User: The target is the hydrogenase maturation nickel metallochaperone HypA from a Chloroflexota bacterium: MHEMRTAQRLVDEAVELMAEERAECVTDIEVVLDSAARLTADSVRQQFEVAAHGTPAEGAALHVRLAPGRYWCVDCTFEFSSLAPCGGACPRCGRRVLSLDGEAAAHVVAIGVAAP

The starting binder is a nanobody, numbered sequentially along its chain: EVQLVESGGGLVQAGGFLRLSCELRGSHFIFLYMAWFRQAPGKEREFVAGMRKGTAYAEFVKGRFTISRDNAKSTVYLQMSSLKPEDTAIYFCARLYRGSGGNYGGGVDYWGRGTQVTVSS

This is the structural model for those sequences.
Amino acid sequence: MHEMRTAQRLVDEAVELMAEERAECVTDIEVVLDSAARLTADSVRQQFEVAAHGTPAEGAALHVRLAPGRYWCVDCTFEFSSLAPCGGACPRCGRRVLSLDGEAAAHVVAIGVAAP
Amino acid sequence: EVQLVESGGGLVQAGGFLRLSCELRGSHFIFLYMAWFRQAPGKEREFVAGMRKGTAYAEFVKGRFTISRDNAKSTVYLQMSSLKPEDTAIYFCARLYRGSGGNYGGGVDYWGRGTQVTVSS
């Protein structure tokens, strides 16, 4: 379900931008996936196919790229980025950290569209 | 390979106008989040203007700058008017991978190399 909610959000964002540009279908979606997310590019693509069925984004090529996750240490009051799964521990104090990305760890950054 | 190429900087007198351009090269895609930042000597890079579904501006802009885009030319613009000496900085174009939240720098994918704006009194 986490992958499906992410995939549905990607479809919704892509279709919204397509409509703003007055195009009729989405041909490509570039996605940045937070490397700290418990998602893989393959699992997101698989659920995207399900979520995109019957939408203008059906069949769009998904271009997935990884980025470091963002975290906050409450005790040290600073933000940092990390490639470690689940953020690891704060690099200064060793305590647990909060994800600033939350569960929405995949972001649409660009789309390709086709005209009517 | 995606590249952001800024142009349009230069020397201008206070009260003057400049139009900065940021050409996106290496992609025909429509980008969701684009922004302008600036950095004066000895200061941290700061947000100037951004666009997504709407526009957002730093408080110091006070209606003097307008961000816009032309997707047919793969170009984002910053129209600057009523320029002040404190606007002197290197201006950077940026592509963002997440929405605004007050700290736009943490969500930048790509930076341009920057274009110098110098405002003389």

Model: Every structure and change in binding described here is a computed prediction, not a measurement.

User: What is the net effect on binding of p.Asp109Gln in the nanobody?

Model: A predicted net loss. Asp109, in CDR3, forms a salt bridge with the target's Arg65, which neutral glutamine cannot replace. The mutant has no reliable pose, so the lost charge is only a likely cause. The starting binder remains the parent sequence.

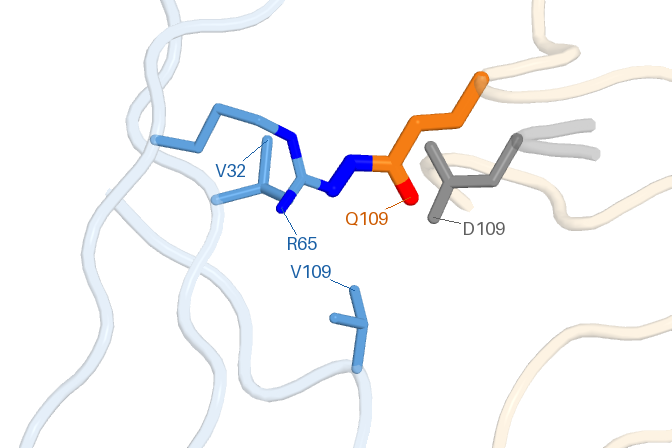
p.Asp109Gln near target Val32, Arg65 and Val109, with the old side chain gray, the new one orange and target residues blue. The close-ups each come from a single predicted structure, whose polar contacts are dashed; the text counts only contacts that most of the models share.

User: Say what p.Arg98Tyr does to the interaction with the target.

Model: Nothing notable; the interaction is predicted to hold. Arg98, in CDR3, pairs with target Asp101 but lies against the similarly charged Arg70. Tyrosine rests on both and on target His107, plausibly giving up an attraction and a repulsion together. The parent sequence stays.

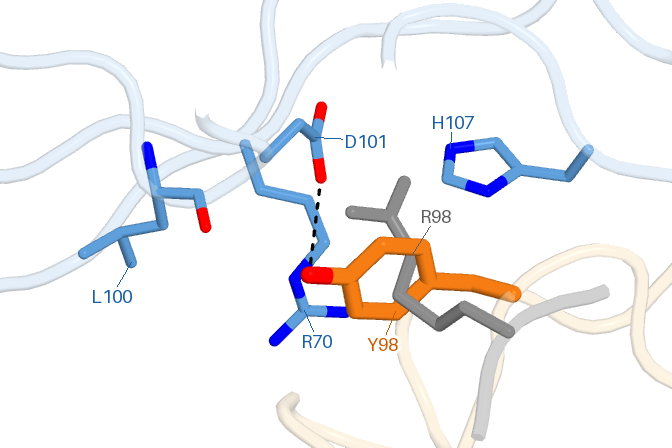
p.Arg98Tyr beside target Arg70, Asp101 and His107.

User: State how p.Tyr97Pro alters the interaction.

Model: The modelled interaction is diminished, and the mutation is dropped. Tyr97, in CDR3, lies against target Val32. Proline removes the aromatic ring and constrains the backbone, and either could matter, but the pose is too uncertain to tell.

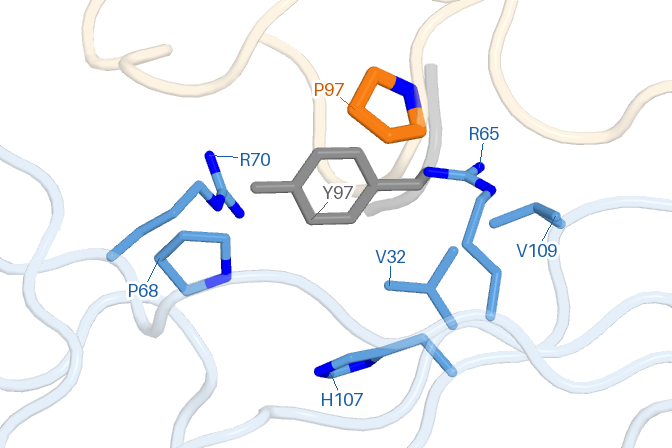
p.Tyr97Pro near target Val32, Arg65 and His107.

User: What is the net effect of p.Leu32Arg?

Model: A predicted net gain. Leu32, in CDR1, touches target Leu17, Val108 and Val109, and makes a backbone hydrogen bond with Val109. Arginine keeps that bond and the packing on Leu17 and Val109, while its charged tip reaches Glu13 on the target's helix. That new salt bridge probably explains the gain. This mutant becomes the parent sequence.

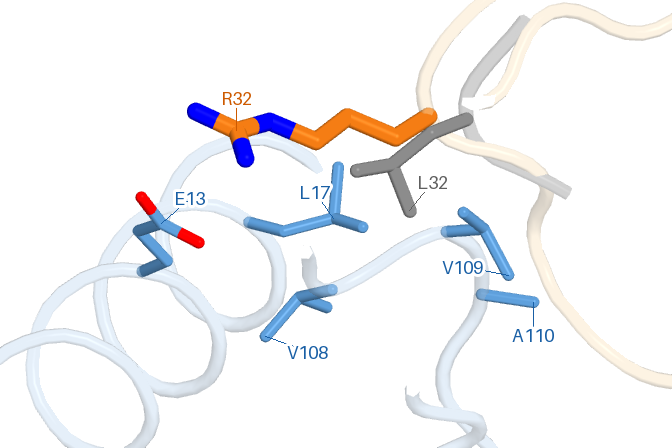
p.Leu32Arg among target Glu13, Leu17, Val108 and Val109.

User: Say what p.Phe29Trp/p.Tyr97Gln does.

Model: It loosens the predicted interaction and is set aside. Phe29, in CDR1, covers target Asp28, His63 and Ala110 to Gly112, while Tyr97 contacts target Val32 and Ala67. One side chain grows and the other turns more polar, but no dependable pose emerges and neither can be singled out.

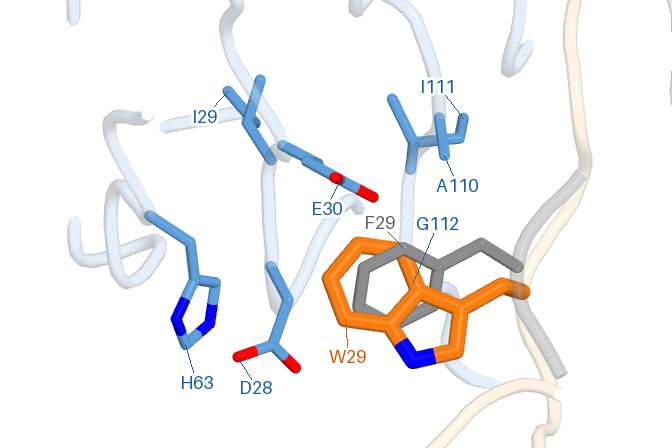
p.Phe29Trp near target Asp28, His63 and Ala110.

User: How does p.Phe29Glu/p.Ile30Asp alter the interaction?

Model: It is greatly diminished in the prediction, so the parent sequence stands. Next to Phe29, Ile30 nestles against target Leu17, Glu21, Ile111 and Val113. The mutant cannot be placed with confidence, but it likely suffers from swapping hydrophobic packing for negative charges near the target's Asp28 and Glu21.

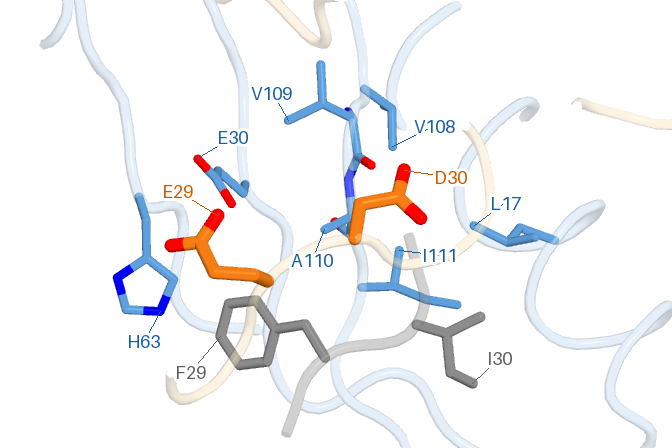
p.Phe29Glu/p.Ile30Asp laid onto the parent sequence's pose, near target Leu17, His63 and Ile111.

User: What is the net effect on binding of p.Leu96Lys/p.Tyr110Leu?

Model: A computed net loss, and both are discarded. In CDR3, residue 96 only grazes target Val109 and residue 110 has no lasting target contact, before or after. Elsewhere, binder Tyr97 gains contact with target His107 and binder Phe31 leaves target Ala110. These shifts do not clearly explain the loss.

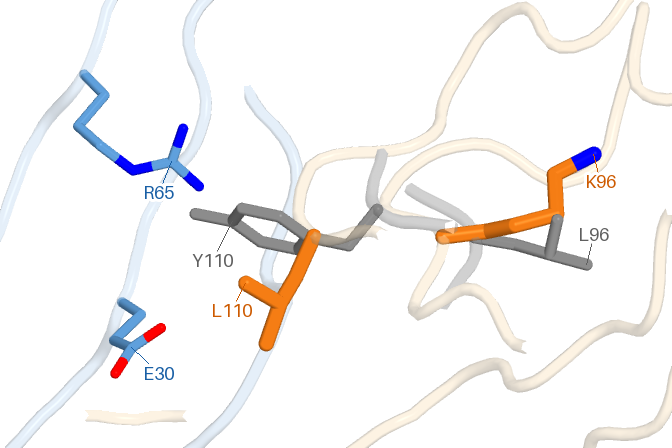
p.Leu96Lys/p.Tyr110Leu with target Glu30 and Arg65.

User: Say what p.Phe31Trp/p.Asp109Asn does to the interaction.

Model: It is expected to loosen it, and the parent sequence stays. Phe31, in CDR1, sits on target Ala110, and Asp109 pairs with target Arg65 despite the nearby negative Glu30. Losing that charge fits the glutamine result, but the pose is unreliable and the bulkier tryptophan may contribute.

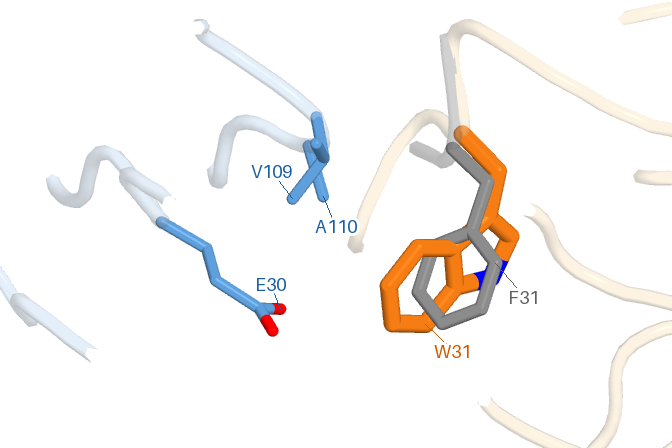
p.Phe31Trp near target Glu30, Val109 and Ala110.

User: State how p.Leu96Trp/p.Arg98Lys alters the interaction.

Model: It leaves the predicted interaction essentially unaltered. Tryptophan, like leucine, just brushes target Val109. Arg98 now bridges to target Asp34 and touches Asp101, while lysine bridges to both and touches His107. Either positive side chain seems to suit this acidic patch. Neither mutation is kept.

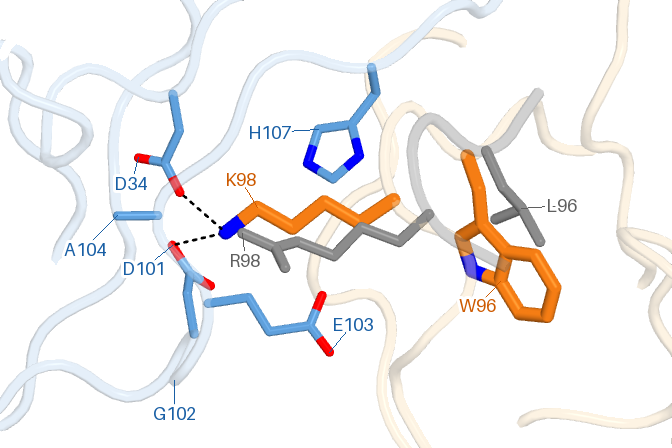
p.Leu96Trp/p.Arg98Lys near target Asp34, Asp101 and His107.

User: What is the net effect of p.Phe29Leu/p.Gly102Ala?

Model: A modelled net gain, making this the parent sequence. Leucine keeps target Asp28, Ala110 and Ile111 but gives up His63 and Gly112, and binder Ile30 and Arg32 also shed some packing. Residue 102, in CDR3, has no stable target contact in either form. Alanine might steady the loop, but the contacts do not explain the gain or assign it to either mutation.

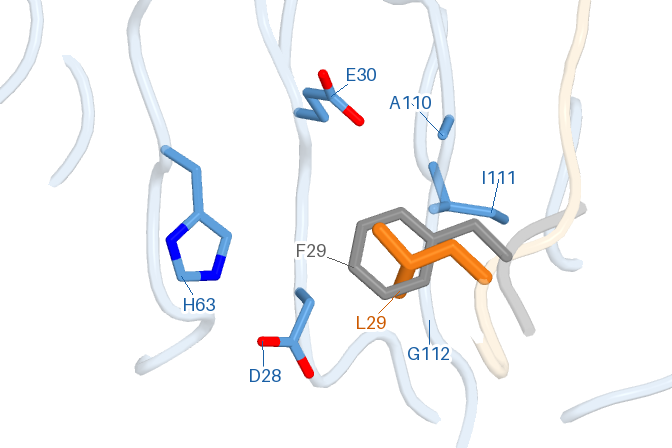
p.Phe29Leu near target Asp28, His63, Ala110 and Ile111.

User: Say what p.Leu29Trp does.

Model: It loosens the computed interaction, so Leu29 stays. Tryptophan keeps leucine's partners and adds target Ile29, Glu30, His63 and Gly112, and binder Ile30 gains packing too. Touching more of the target does not help here, perhaps because the large ring fits awkwardly on these strands.

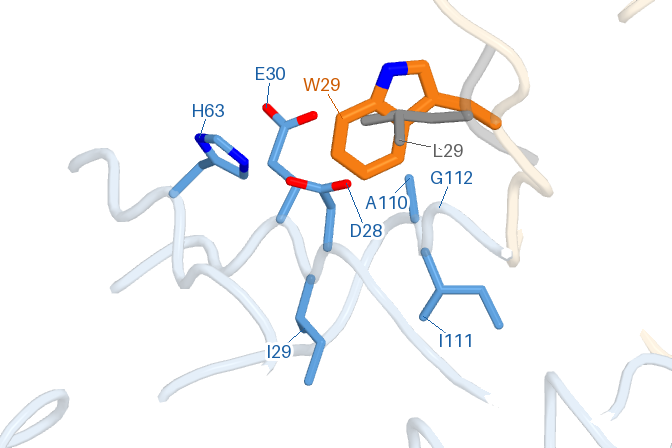
p.Leu29Trp against target Asp28, Glu30, His63 and Gly112.

User: How does p.Gly107Tyr alter the interaction?

Model: The predicted interaction is enhanced. Gly107, in CDR3, has no steady partner, whereas tyrosine lies against target Arg70 and hydrogen bonds to it and to Asp101. Binder Arg98 also escapes the like charge of Arg70 and touches target His107. Both effects plausibly help, and Tyr107 joins the parent sequence.

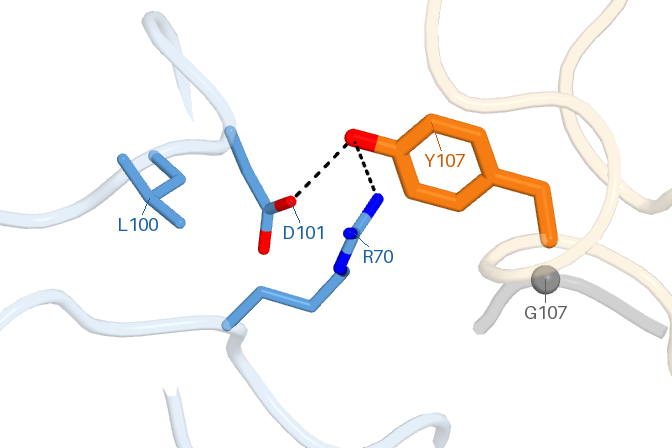
p.Gly107Tyr beside target Arg70, Leu100 and Asp101.

User: What is the net effect on binding of p.Arg32Gln/p.Asp109Ser?

Model: A predicted net loss, so neither is adopted. Glutamine preserves arginine's packing and its bonds to the target backbone, but the salt bridge with target Glu13 becomes a neutral hydrogen bond. Serine loses the bridge to target Arg65. Removing two charge pairs is the likely cost, though their shares are unknown.

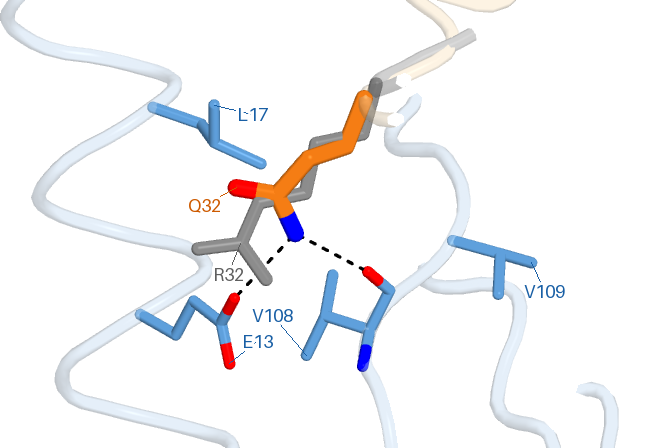
p.Arg32Gln among target Glu13, Leu17, Val108 and Val109.

User: Say what p.Arg32Lys/p.Tyr107Arg does to the interaction.

Model: It sharply loosens the modelled interaction, and the parent sequence stands. Lys32 still pairs with target Glu13 but lacks arginine's hydrogen bond to the Val108 backbone. Arg107 bridges to target Asp101 and bonds to the Pro68 backbone, yet puts a positive charge against Arg70, where tyrosine made a hydrogen bond. Either the missing bond or the repulsion could be responsible.

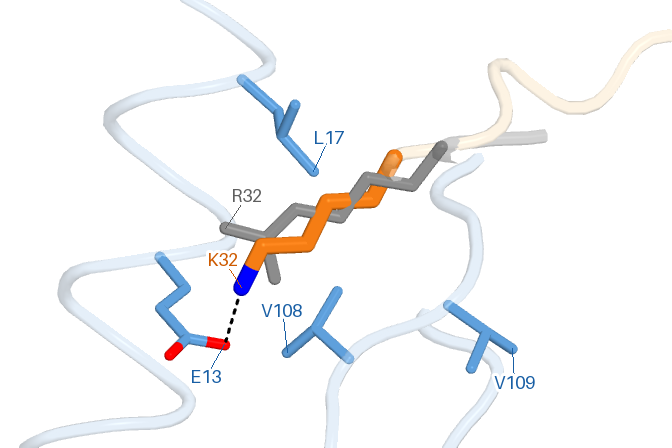
p.Arg32Lys among target Glu13, Leu17, Val108 and Val109.

User: State how p.Leu96Val/p.Tyr107Ile alters the interaction.

Model: It is predicted to be diminished, and both are dropped. Residue 96 has no persistent target contact either way. Isoleucine has no hydroxyl and loses tyrosine's hold on target Arg70 and Asp101. That is the likelier cause, although the valine is not tested separately.

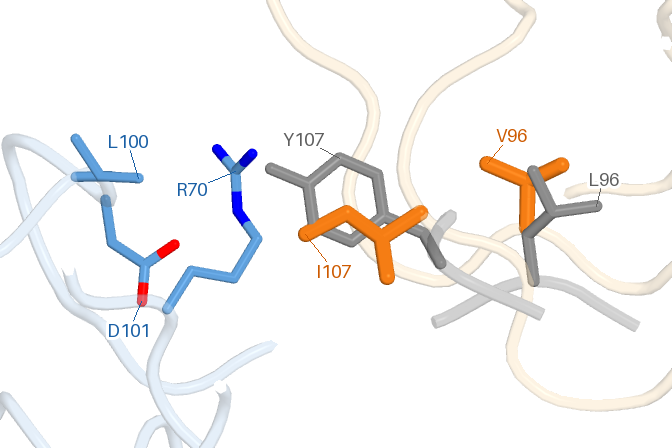
p.Leu96Val/p.Tyr107Ile near target Arg70, Leu100 and Asp101.

User: What is the net effect of p.Leu29Ile/p.Tyr97Val?

Model: A large computed net loss, so the parent sequence stays. Isoleucine loses target Asp28 and only skims Ala110 and Ile111, while valine keeps target Val32 but not Ala67. Binder His28 gains contacts with target Val113 and Ala115, suggesting that CDR1 shifts. Isoleucine's branching near the backbone may fit poorly, but the two effects cannot be separated.

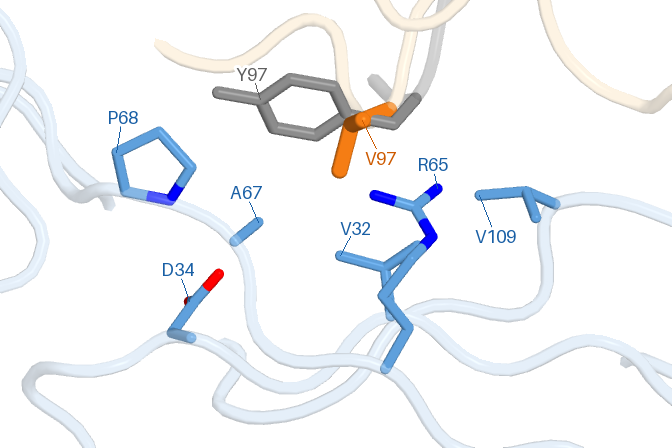
p.Tyr97Val near target Val32, Ala67 and Val109.

User: Say what p.Arg98Tyr does in the current parent sequence.

Model: It loosens the predicted interaction, so Arg98 stays. Arginine here bridges to target Asp34 and rests on Asp101 and His107, while tyrosine hardly reaches even Arg70. The same mutation was neutral earlier, probably because it then relieved a repulsion from Arg70 that is now absent.

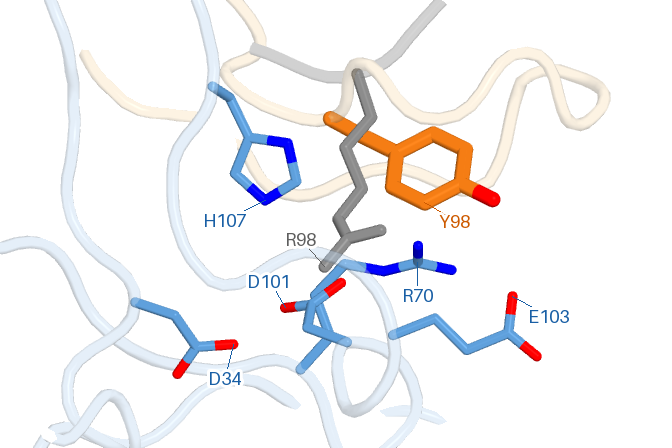
p.Arg98Tyr near target Asp34, Arg70, Asp101 and His107.

User: How does p.Phe31Pro/p.Tyr97Thr alter the interaction?

Model: The modelled interaction is enhanced, and this becomes the parent sequence. Phe31 packed against target Ala110, whereas proline only brushes it and Val109. Threonine keeps target Val32 and exchanges Ala67 for Val109, and binder Tyr107 loses its hydrogen bond to target Asp101. Proline might preshape CDR1, but the contacts offer no clear explanation and neither mutation can take the credit alone.

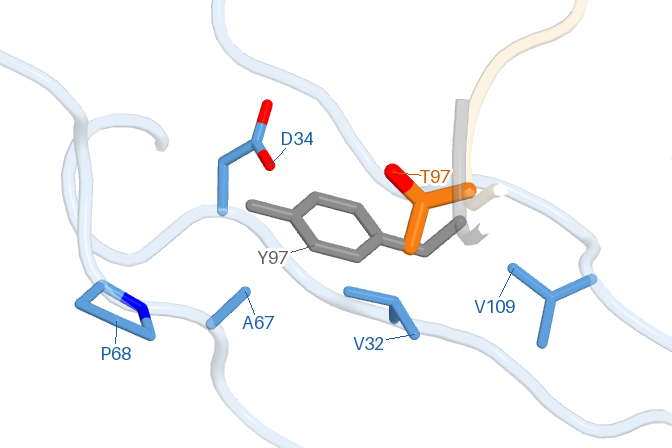
p.Tyr97Thr near target Val32, Ala67 and Val109.

User: What is the net effect on binding of p.Leu96Trp?

Model: A predicted net loss, so Leu96 stays. Both side chains scarcely meet target Val109, but binder Arg98 loses its salt bridge with target Asp101. The bulky ring may disturb CDR3 indirectly. Its earlier neutral result came alongside Lys98, which made that bridge, and in a different parent sequence.

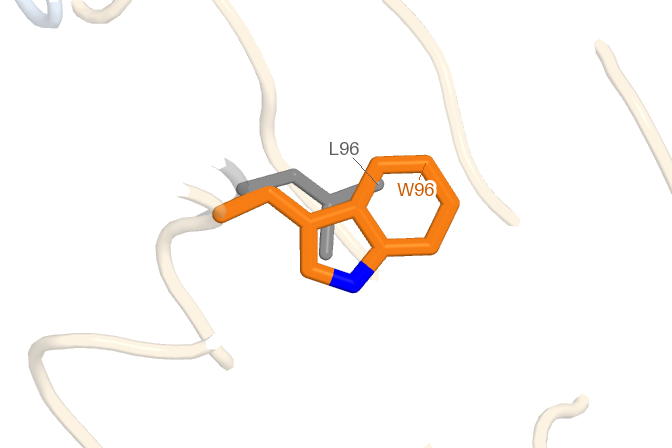
p.Leu96Trp, with no target residue close enough to be drawn.

User: Which sequence is best overall?

Model: It carries p.Phe29Leu/p.Phe31Pro/p.Leu32Arg/p.Tyr97Thr/p.Gly102Ala/p.Gly107Tyr, and is predicted to bind far better than the starting nanobody, with a confidently modelled interface: EVQLVESGGGLVQAGGFLRLSCELRGSHLIPRYMAWFRQAPGKEREFVAGMRKGTAYAEFVKGRFTISRDNAKSTVYLQMSSLKPEDTAIYFCARLTRGSGANYGGYVDYWGRGTQVTVSS

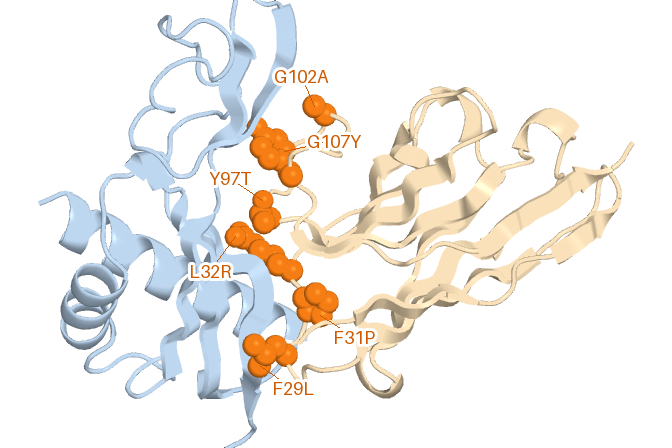
The whole final complex, with the target pale blue, the binder pale orange and side chains that differ from the start as orange spheres.

User: What does this target want from a binder?

Model: The predictions favor a CDR1 that pairs with a target strand, with backbone hydrogen bonds from binder Ile30 to target Ile111 and from binder Arg32 to target Val109. Position 29 does best with a moderately sized hydrophobic residue, leucine, over target Ala110 and Ile111. Position 32 favors arginine, which packs on target Leu17 while reaching Glu13.

Matched charges surround this core. Binder Arg95 pairs with target Glu30, Arg98 with target Asp34 and Asp101, and Asp109 with target Arg65. Binder Lys53 pairs with target Glu16 and Asn71 hydrogen bonds to target Glu21, though these two and Arg95 are never varied. Tyrosine at binder position 107 helps when introduced beside target Arg70, although it is not among the main contacts of the final model. Thr97, on target Val32 and Val109, is supported only together with Pro31, and Ala102 only together with Leu29.

The predictions disfavor tryptophan at binder position 29 or 96, proline at 97, tyrosine at 98 once the arginine there is clear of repulsion, and removing the negative charge at 109. On the evidence of double mutants alone, they also argue against acidic residues at 29 and 30, isoleucine at 29, and a positive charge pressed against the target's Arg70.